# A nanobody against a Rieske domain protein

The target is a Rieske 2Fe-2S domain-containing protein from Betaproteobacteria. The site is a mixed surface of strand and loops, with acidic side chains bordering a nonpolar patch. Every effect described here comes from computer-predicted structures, and none has been tested in the laboratory.

Target sequence: MPWKKVCSLNDLEKDQIAEFDVQGVLVAVVRGENQPVVIPPMCPHLEEPLCEGVCDGRTLTCHKHLWQWDLETGNPMGLAQKPLKRYDSKVEGDTLFALIDQEILYDYE

Starting nanobody: EVQLVESGGGVVQPGGSLRLSCVASRIPVSRRSMAWYRQTPGNQRDWLATITRSGSLNYADSVKGRFTVSRDNAKNTVYLQMNSLRPEDTALYYCRDLLRQYWGQGTLVTVSS

Co-folded model of the target and the binder:
Amino acid sequence: MPWKKVCSLNDLEKDQIAEFDVQGVLVAVVRGENQPVVIPPMCPHLEEPLCEGVCDGRTLTCHKHLWQWDLETGNPMGLAQKPLKRYDSKVEGDTLFALIDQEILYDYE
Amino acid sequence: EVQLVESGGGVVQPGGSLRLSCVASRIPVSRRSMAWYRQTPGNQRDWLATITRSGSLNYADSVKGRFTVSRDNAKNTVYLQMNSLRPEDTALYYCRDLLRQYWGQGTLVTVSS
């Protein structure tokens, strides 16, 4: 499957949570202490945009109900009861790519 | 409840132009990444163009140079300006809020001689 360009690394600051359009699929990108992580833009808990949360290098926190995840693994931390889904991603040169076949969605019952 | 209402479709000759409108309610288009898609019978919806919440513009290769997406925040409306229309542009055109799975009802564009 082809890797799709998400953004330039120059478009990201440390701990920034930014939204990018990838050919009609909106993603959030988080640049913590390691390589950027590409995630669906909505919180796994409720339909809240993750770009309004915070990152402290390793931990992503949703601002609404303070659910937390380890960015590198997607594992829930603290109060979180669902994992953070992620797109496979890689950096080549100054460009971040993600493997996007289908838009990743959460089921919010 | 969020609604997206597309309009401006119609019948036009090849080489002609149309401007589509997508009026949003209960979400400010200035704070959302909005996109246009089109669909022909029996096929998936094809992404055409996006205007992001930051104002960046992205286009599918099939429409670059012919279509322009824009928005008017005062009218809470997103536009698709379509120039140099071709018969293969005939389709039902939709707008979408990319953050959510909200779609409009669509507006029909027919390009025929």
């Amino acid at each position: 499957m082809p890797w799709k360009k998400v953004c330039s690394l120059n478009d990201l600051e440390k701990d920034q949570i930014a939204e990018f359009d990838v050919q009609g699929v909106l993603v959030a990108v988080v640049r913590g202490e390691n390589q950027p992580v590409v995630i669906p833009p909505m919180c796994p808990h409720l339909e809240e945009p993750l770009c309004e949360g915070v990152c402290d290098g390793r931990t992503l926190t949703c601002h609404k109900h303070l659910w937390q995840w380890d960015l590198e693994t997607g594992n829930p931390m603290g109060l979180a009861q669902k994992p953070l889904k992620r797109y496979d991603s890689k950096v080549e040169g100054d460009t971040l790519f993600a493997l996007i076949d289908q838009e990743i969605l959460y089921d919010y019952e | 409840e969020v609604q997206l209402v597309e309009s401006g479709g119609g019948v036009v000759q090849p080489g002609g132009s149309l401007r589509l409108s997508c009026v949003a309610s209960r979400i400010p288009v200035s704070r959302r990444s909005m996109a246009w898609y089109r669909q022909t019978p029996g096929n998936q919806r094809d992404w055409l163009a996006t205007i992001t919440r930051s104002g960046s513009l992205n286009y599918a290769d099939s429409v670059k140079g012919r279509f322009t997406v824009s928005r008017d925040n005062a009218k809470n409306t997103v536009y698709l300006q379509m120039n140099s229309l071709r018969p293969e542009d005939t389709a039902l055109y939709y707008c979408r809020d990319l953050l959510r799975q909200y779609w409009g009802q669509g507006t029909l564009v027919t390009v025929s001689s």

Residues are numbered sequentially along each chain, not by an antibody scheme. At the start, the nanobody's CDR2 faces target E19 and D21, while framework residues Y37 and W47 meet the target loop at Q23 and G24. CDR3 covers target L26, P41, M42 and P49 and reaches E47, E103 and L105. Each variant is built on the best design so far and compared with it.

## Variant 1: N58R and L99W

With N58R in CDR2 and L99W in CDR3, predicted affinity decreases sharply. Binder N58 had hydrogen-bonded to target D21, and L99 had rested against target L26, P41, M42 and P49. The variant has no reliable modelled placement. Both replacements are larger and may crowd the interface, but their effects cannot be separated. The starting design stays.

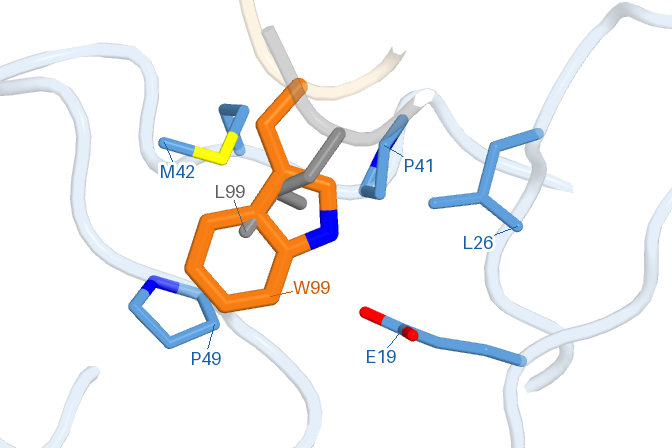
L99W near target E19, L26, P41, M42 and P49, with the old side chain gray, the new one orange and target residues blue. Only one of the repeated predictions is pictured each time, with dashes for its possible hydrogen bonds; the text counts only contacts that most of the models share.

## Variant 2: R100Y

The CDR3 mutation R100Y increases predicted affinity. Arginine had touched target M42 and E47, forming both a salt bridge and a backbone hydrogen bond with E47. Tyrosine keeps only the M42 contact, while binder R96 gains a hydrogen bond to the target G24 backbone. An aromatic ring may suit methionine well enough to outweigh the lost ion pair. R100Y is carried forward.

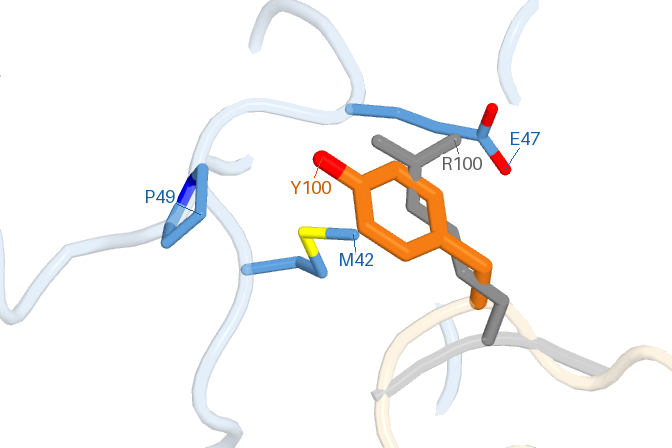
R100Y beside target M42, E47 and P49.

## Variant 3: T50K

T50K, in CDR2, brings a large decrease in predicted affinity. Threonine had sat against target D21 and hydrogen-bonded to it, whereas the lysine variant cannot be placed with confidence. A positive charge looks attractive beside aspartate, but lysine is probably too long for this close contact. T50 is retained.

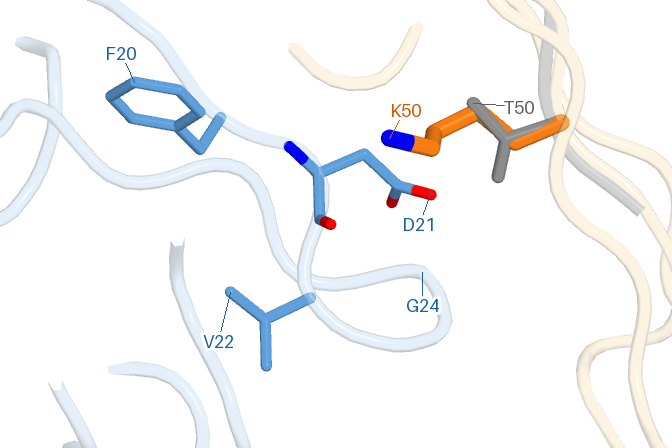
T50K laid onto the earlier design's pose, near target F20, D21, V22 and G24.

## Variant 4: L99V

Predicted affinity decreases steeply with L99V. Leucine had spanned target L26, P41, M42 and P49, and valine reaches only M42. Binder Q101 also loses contact with target L105. Binder S33 gains packing against target L26 and Y100 bonds to the target E47 backbone, without making up the loss. Valine is nonpolar but apparently too short for the patch, so L99 stays.

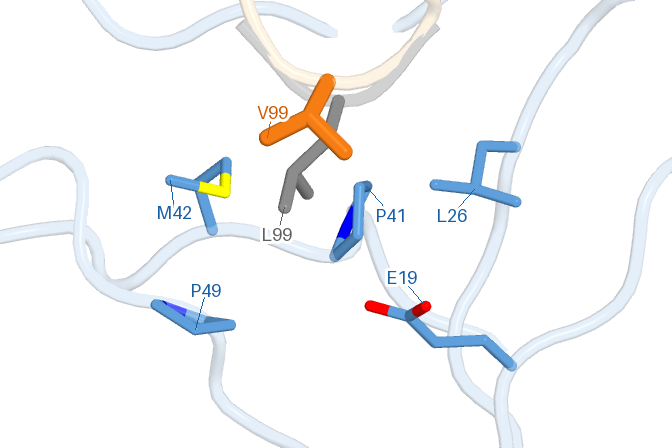
L99V among target E19, L26, P41, M42 and P49.

## Variant 5: S33D and T52I

Combining S33D in CDR1 with T52I in CDR2 decreases predicted affinity. Aspartate, like serine before it, only grazes target L26. Isoleucine loses threonine's marginal contact with target D21, although binder Y37 gains packing against target G24. A negative charge may be unwelcome on this acidic surface, but either mutation could be responsible. Neither is kept.

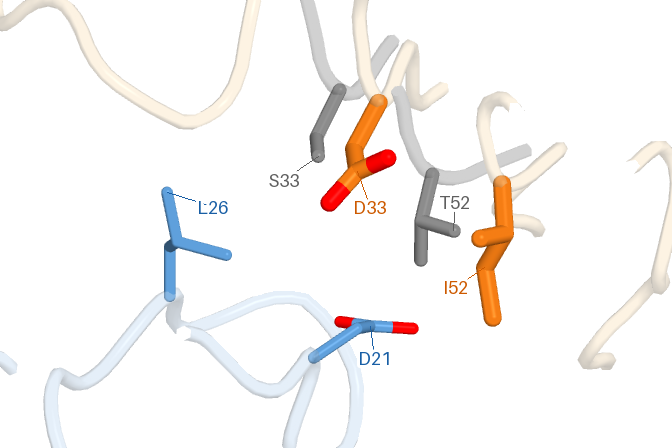
S33D and T52I with target D21 and L26.

## Variant 6: N58Y and Y100R

The pair N58Y and Y100R produces a large decrease in predicted affinity. Binder N58 had bonded to target D21 and Y100 had lain against target M42, but now no dependable binding mode emerges. Since the starting design was well placed with R100, suspicion falls on the bulky tyrosine at 58, though it is not tested alone. Both mutations are dropped.

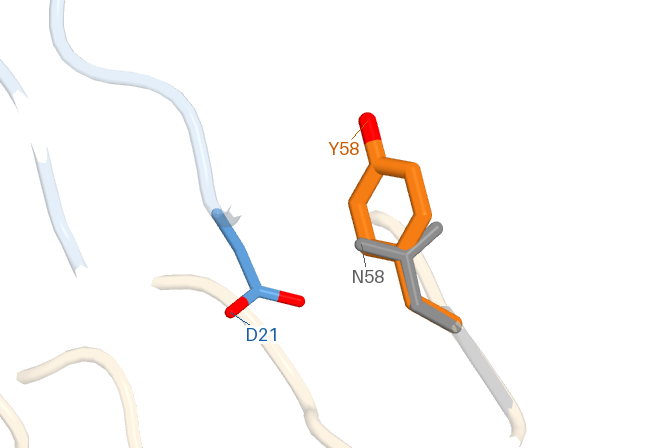
N58Y laid onto the earlier design's pose, beside target D21.

## Variant 7: T50R

With T50R, predicted affinity decreases greatly. The threonine that touched and hydrogen-bonded to target D21 is gone, and the model finds no convincing arrangement for the complex. As with lysine, a long side chain seems not to fit here, however complementary its charge. Threonine remains.

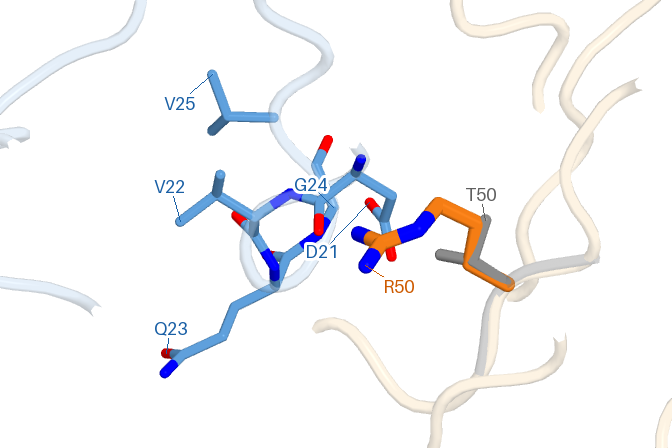
T50R laid onto the earlier design's pose, near target D21, V22, Q23, G24 and V25.

## Variant 8: R53N

The CDR2 mutation R53N leaves predicted affinity essentially unchanged. A salt bridge to target E19 becomes a hydrogen bond to the same residue, and binder S33 gains packing against target L26. The ion pair appears replaceable by a neutral polar contact. With no clear gain, the best design so far keeps R53.

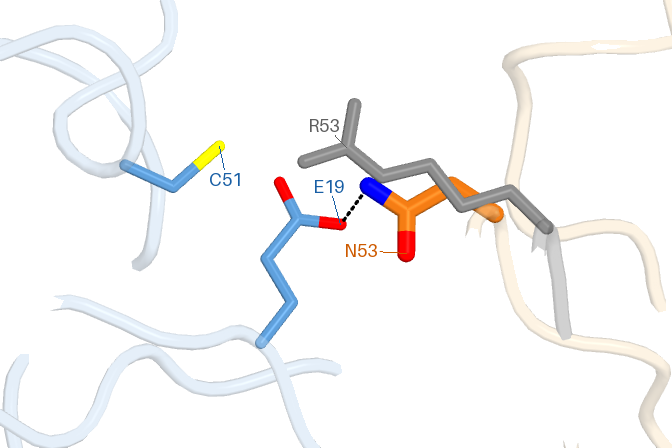
R53N with target E19 and C51.

## Variant 9: S33A and Q101R

Together, S33A in CDR1 and Q101R in CDR3 increase predicted affinity. Alanine settles against target L26, which serine had only brushed. Arginine turns glutamine's hydrogen bond with target E103 into a salt bridge and keeps the contact with target L105.

Elsewhere, binder N58 gains a bond to the target D21 backbone. Binder R53 loses its salt bridge to target E19, and R96 loses its bonds to target G24 and E103. Both new side chains suit their partners chemically, so the gain cannot be assigned to one. Both are carried forward.

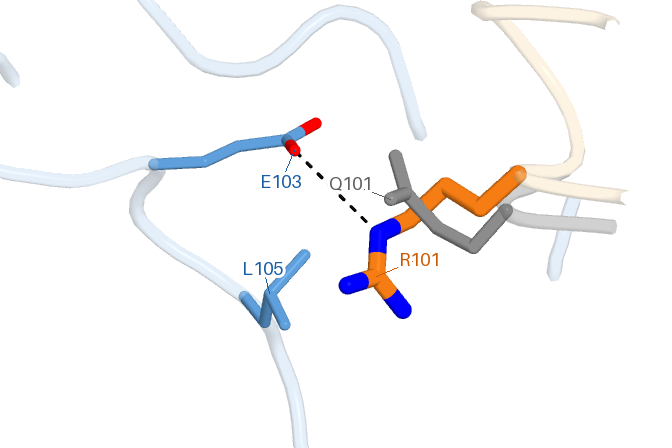
Q101R beside target E103 and L105.

## Variant 10: V29I and T52L

Predicted affinity increases with V29I in CDR1 and T52L in CDR2. Neither valine nor isoleucine at 29 makes lasting contact with the target. Leucine at 52 lies against target F20 and D21, where threonine had scarcely reached D21. Binder R53 gains contact with target C51, while N58 loses its bond to the target D21 backbone. The added packing at 52 is a plausible cause, although V29I may act indirectly. Both join the best design so far.

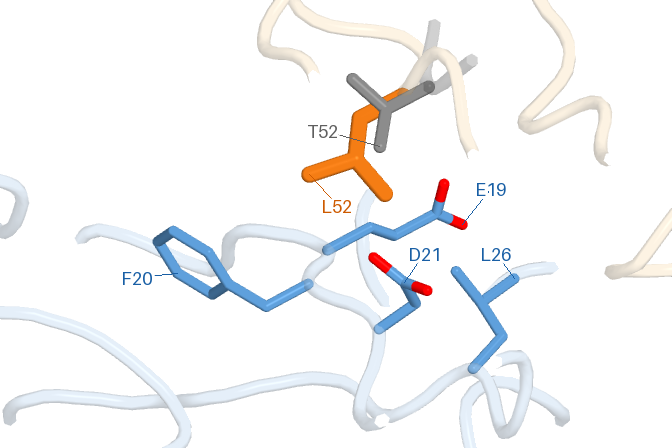
T52L near target E19, F20, D21 and L26.

## Variant 11: T50I

T50I causes a large decrease in predicted affinity. Isoleucine touches target D21 and G24 but cannot form threonine's hydrogen bond to D21. Binder N58 gains packing against D21, and L98 loses contact with G24. Taken with the lysine and arginine results, this suggests that position 50 needs both small size and a hydrogen-bonding group. T50 stays.

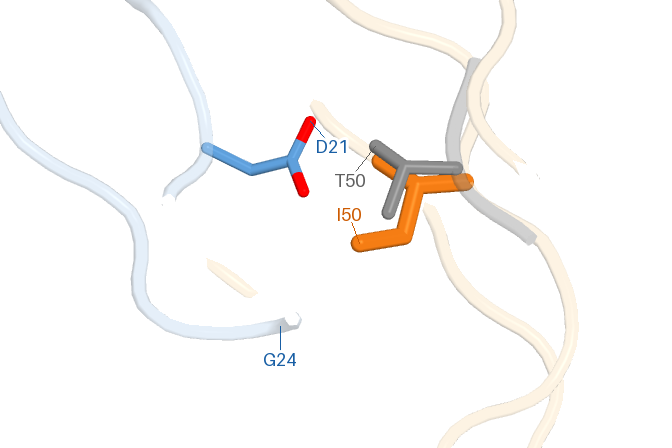
T50I beside target D21 and G24.

## Variant 12: R53L and Y100R

When R53L accompanies Y100R, predicted affinity decreases. In the best design so far, binder R53 touches target C51 and forms a salt bridge with target E52. Leucine loses both and only skims target E19. Arginine at 100 keeps the M42 contact and bonds to the target E47 backbone. Because tyrosine already outperformed arginine there, the cost of R53L itself is uncertain. Neither mutation is kept.

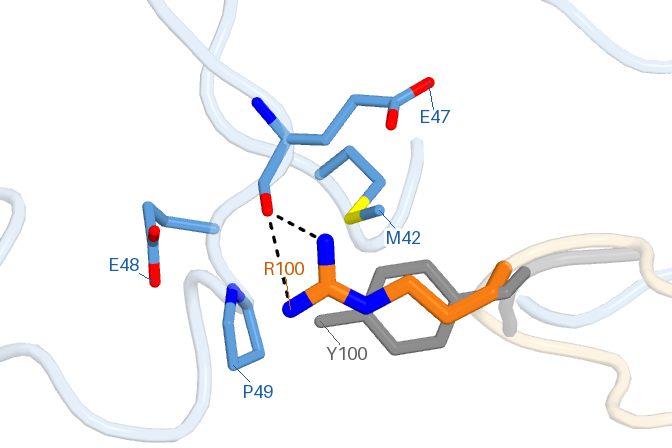
Y100R near target M42, E47, E48 and P49.

## Variant 13: L52T and L98Q

L52T in CDR2 with L98Q in CDR3 decreases predicted affinity. Threonine gives up leucine's packing against target F20 and D21, leaving a marginal D21 contact. Glutamine at 98 still touches target L26 but trades packing against target G24 for a backbone hydrogen bond. Lost nonpolar contact at either position could explain the result. Both leucines remain.

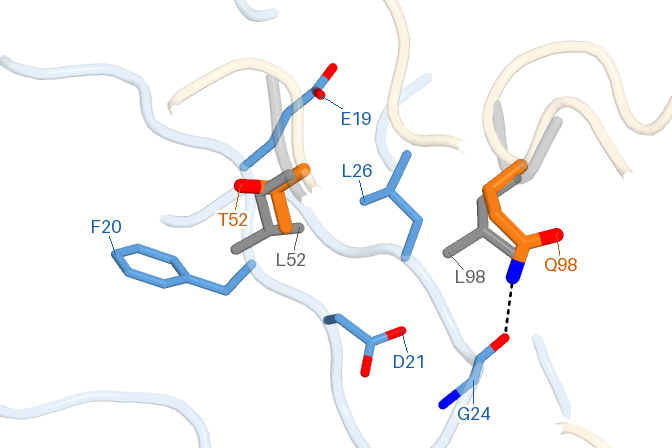
L98Q and L52T with target E19, F20, D21, G24 and L26.

## Variant 14: L52Y

Predicted affinity decreases markedly with L52Y. Leucine had fitted against target F20 and D21, whereas the tyrosine variant has no trustworthy placement. A nearby phenylalanine might seem to invite an aromatic partner, but the rigid ring is probably too large for the space. L52 is retained.

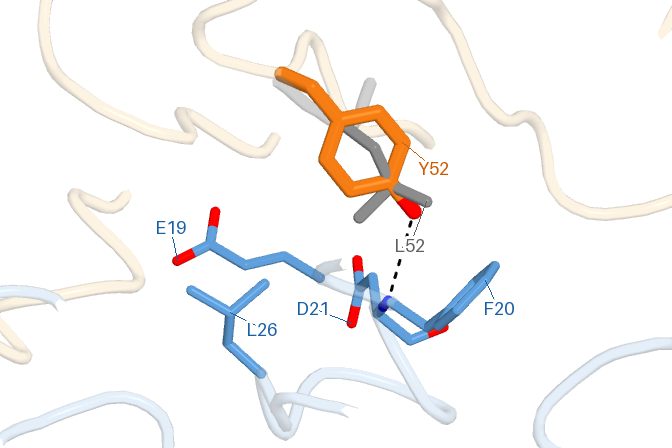
L52Y near target E19, F20, D21 and L26.

## Variant 15: L52F and L99N

A large decrease in predicted affinity follows L52F and L99N. The leucines had covered target F20 and D21 and the patch of L26, P41, M42 and P49, respectively. Without them, the modelled complex is uncertain. Phenylalanine may crowd its site as tyrosine seems to, and asparagine is short and polar for a nonpolar patch. Either could suffice, and both are discarded.

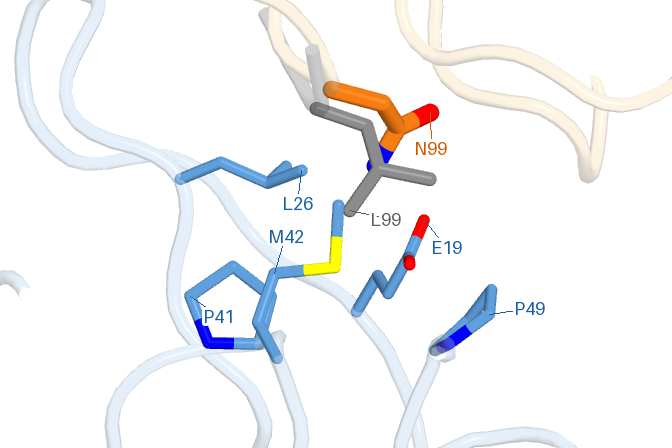
L99N laid onto the earlier design's pose, among target E19, L26, P41, M42 and P49.

## Variant 16: Y100F

Y100F makes no appreciable difference to predicted affinity. Phenylalanine rests against target M42 just as tyrosine does, suggesting that the ring matters and the hydroxyl adds little. Y100 stays.

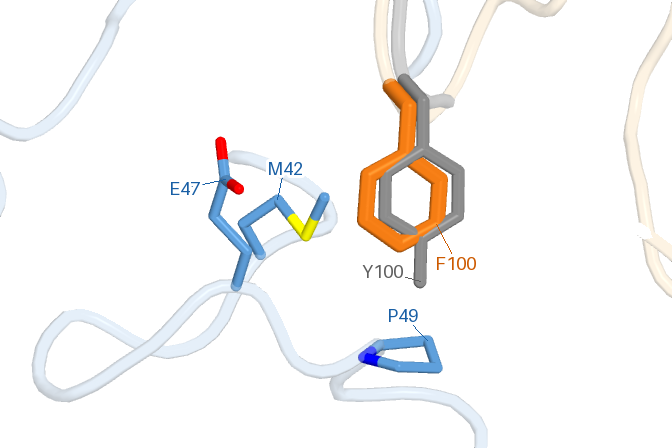
Y100F beside target M42, E47 and P49.

## The resulting design

The best design overall is variant 10, which carries V29I, S33A, T52L, R100Y and Q101R. Its predicted affinity is much higher than that of the starting nanobody, and its interface is modelled with confidence.

Final nanobody: EVQLVESGGGVVQPGGSLRLSCVASRIPISRRAMAWYRQTPGNQRDWLATILRSGSLNYADSVKGRFTVSRDNAKNTVYLQMNSLRPEDTALYYCRDLLYRYWGQGTLVTVSS

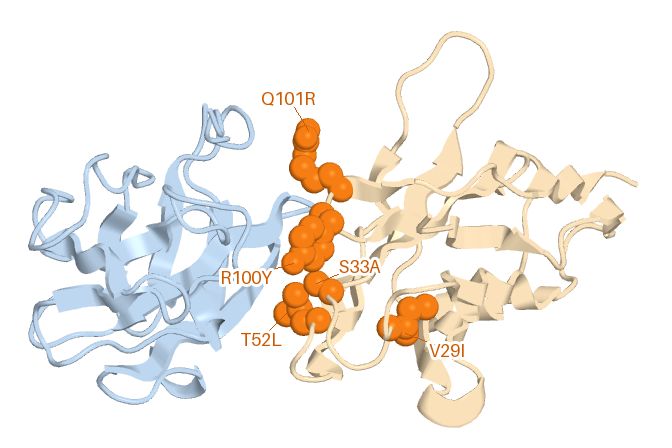
The whole final complex, with the target pale blue, the binder pale orange and side chains that differ from the start as orange spheres.

## What this target wants from a binder

The predictions favor closely fitted nonpolar contacts around a few polar anchors. The clearest preferences are for binder T50, small and hydrogen-bonded to target D21, and L99, spanning target L26, P41, M42 and P49. Position 100 does best with an aromatic ring against target M42, either tyrosine or phenylalanine.

With less certainty, because their gains came in pairs of mutations, the predictions favor binder L52 against target F20 and D21, A33 against L26, and R101 beside E103 and L105. The best design also keeps binder N58 bonded to target D21, and Y37, W47 and L98 around target G24. Binder R53 pairs with target E52, though asparagine served equally well in an earlier design.

The predictions disfavor long or purely nonpolar side chains at 50, aromatic rings at 52 and a shorter side chain at 99. Bulky residues at 58 and 99, polar ones at 98 and 99, and aspartate at 33 are suspect, but were tried only in combination. On this acidic surface, positive charge appears useful only where the side chain also fits.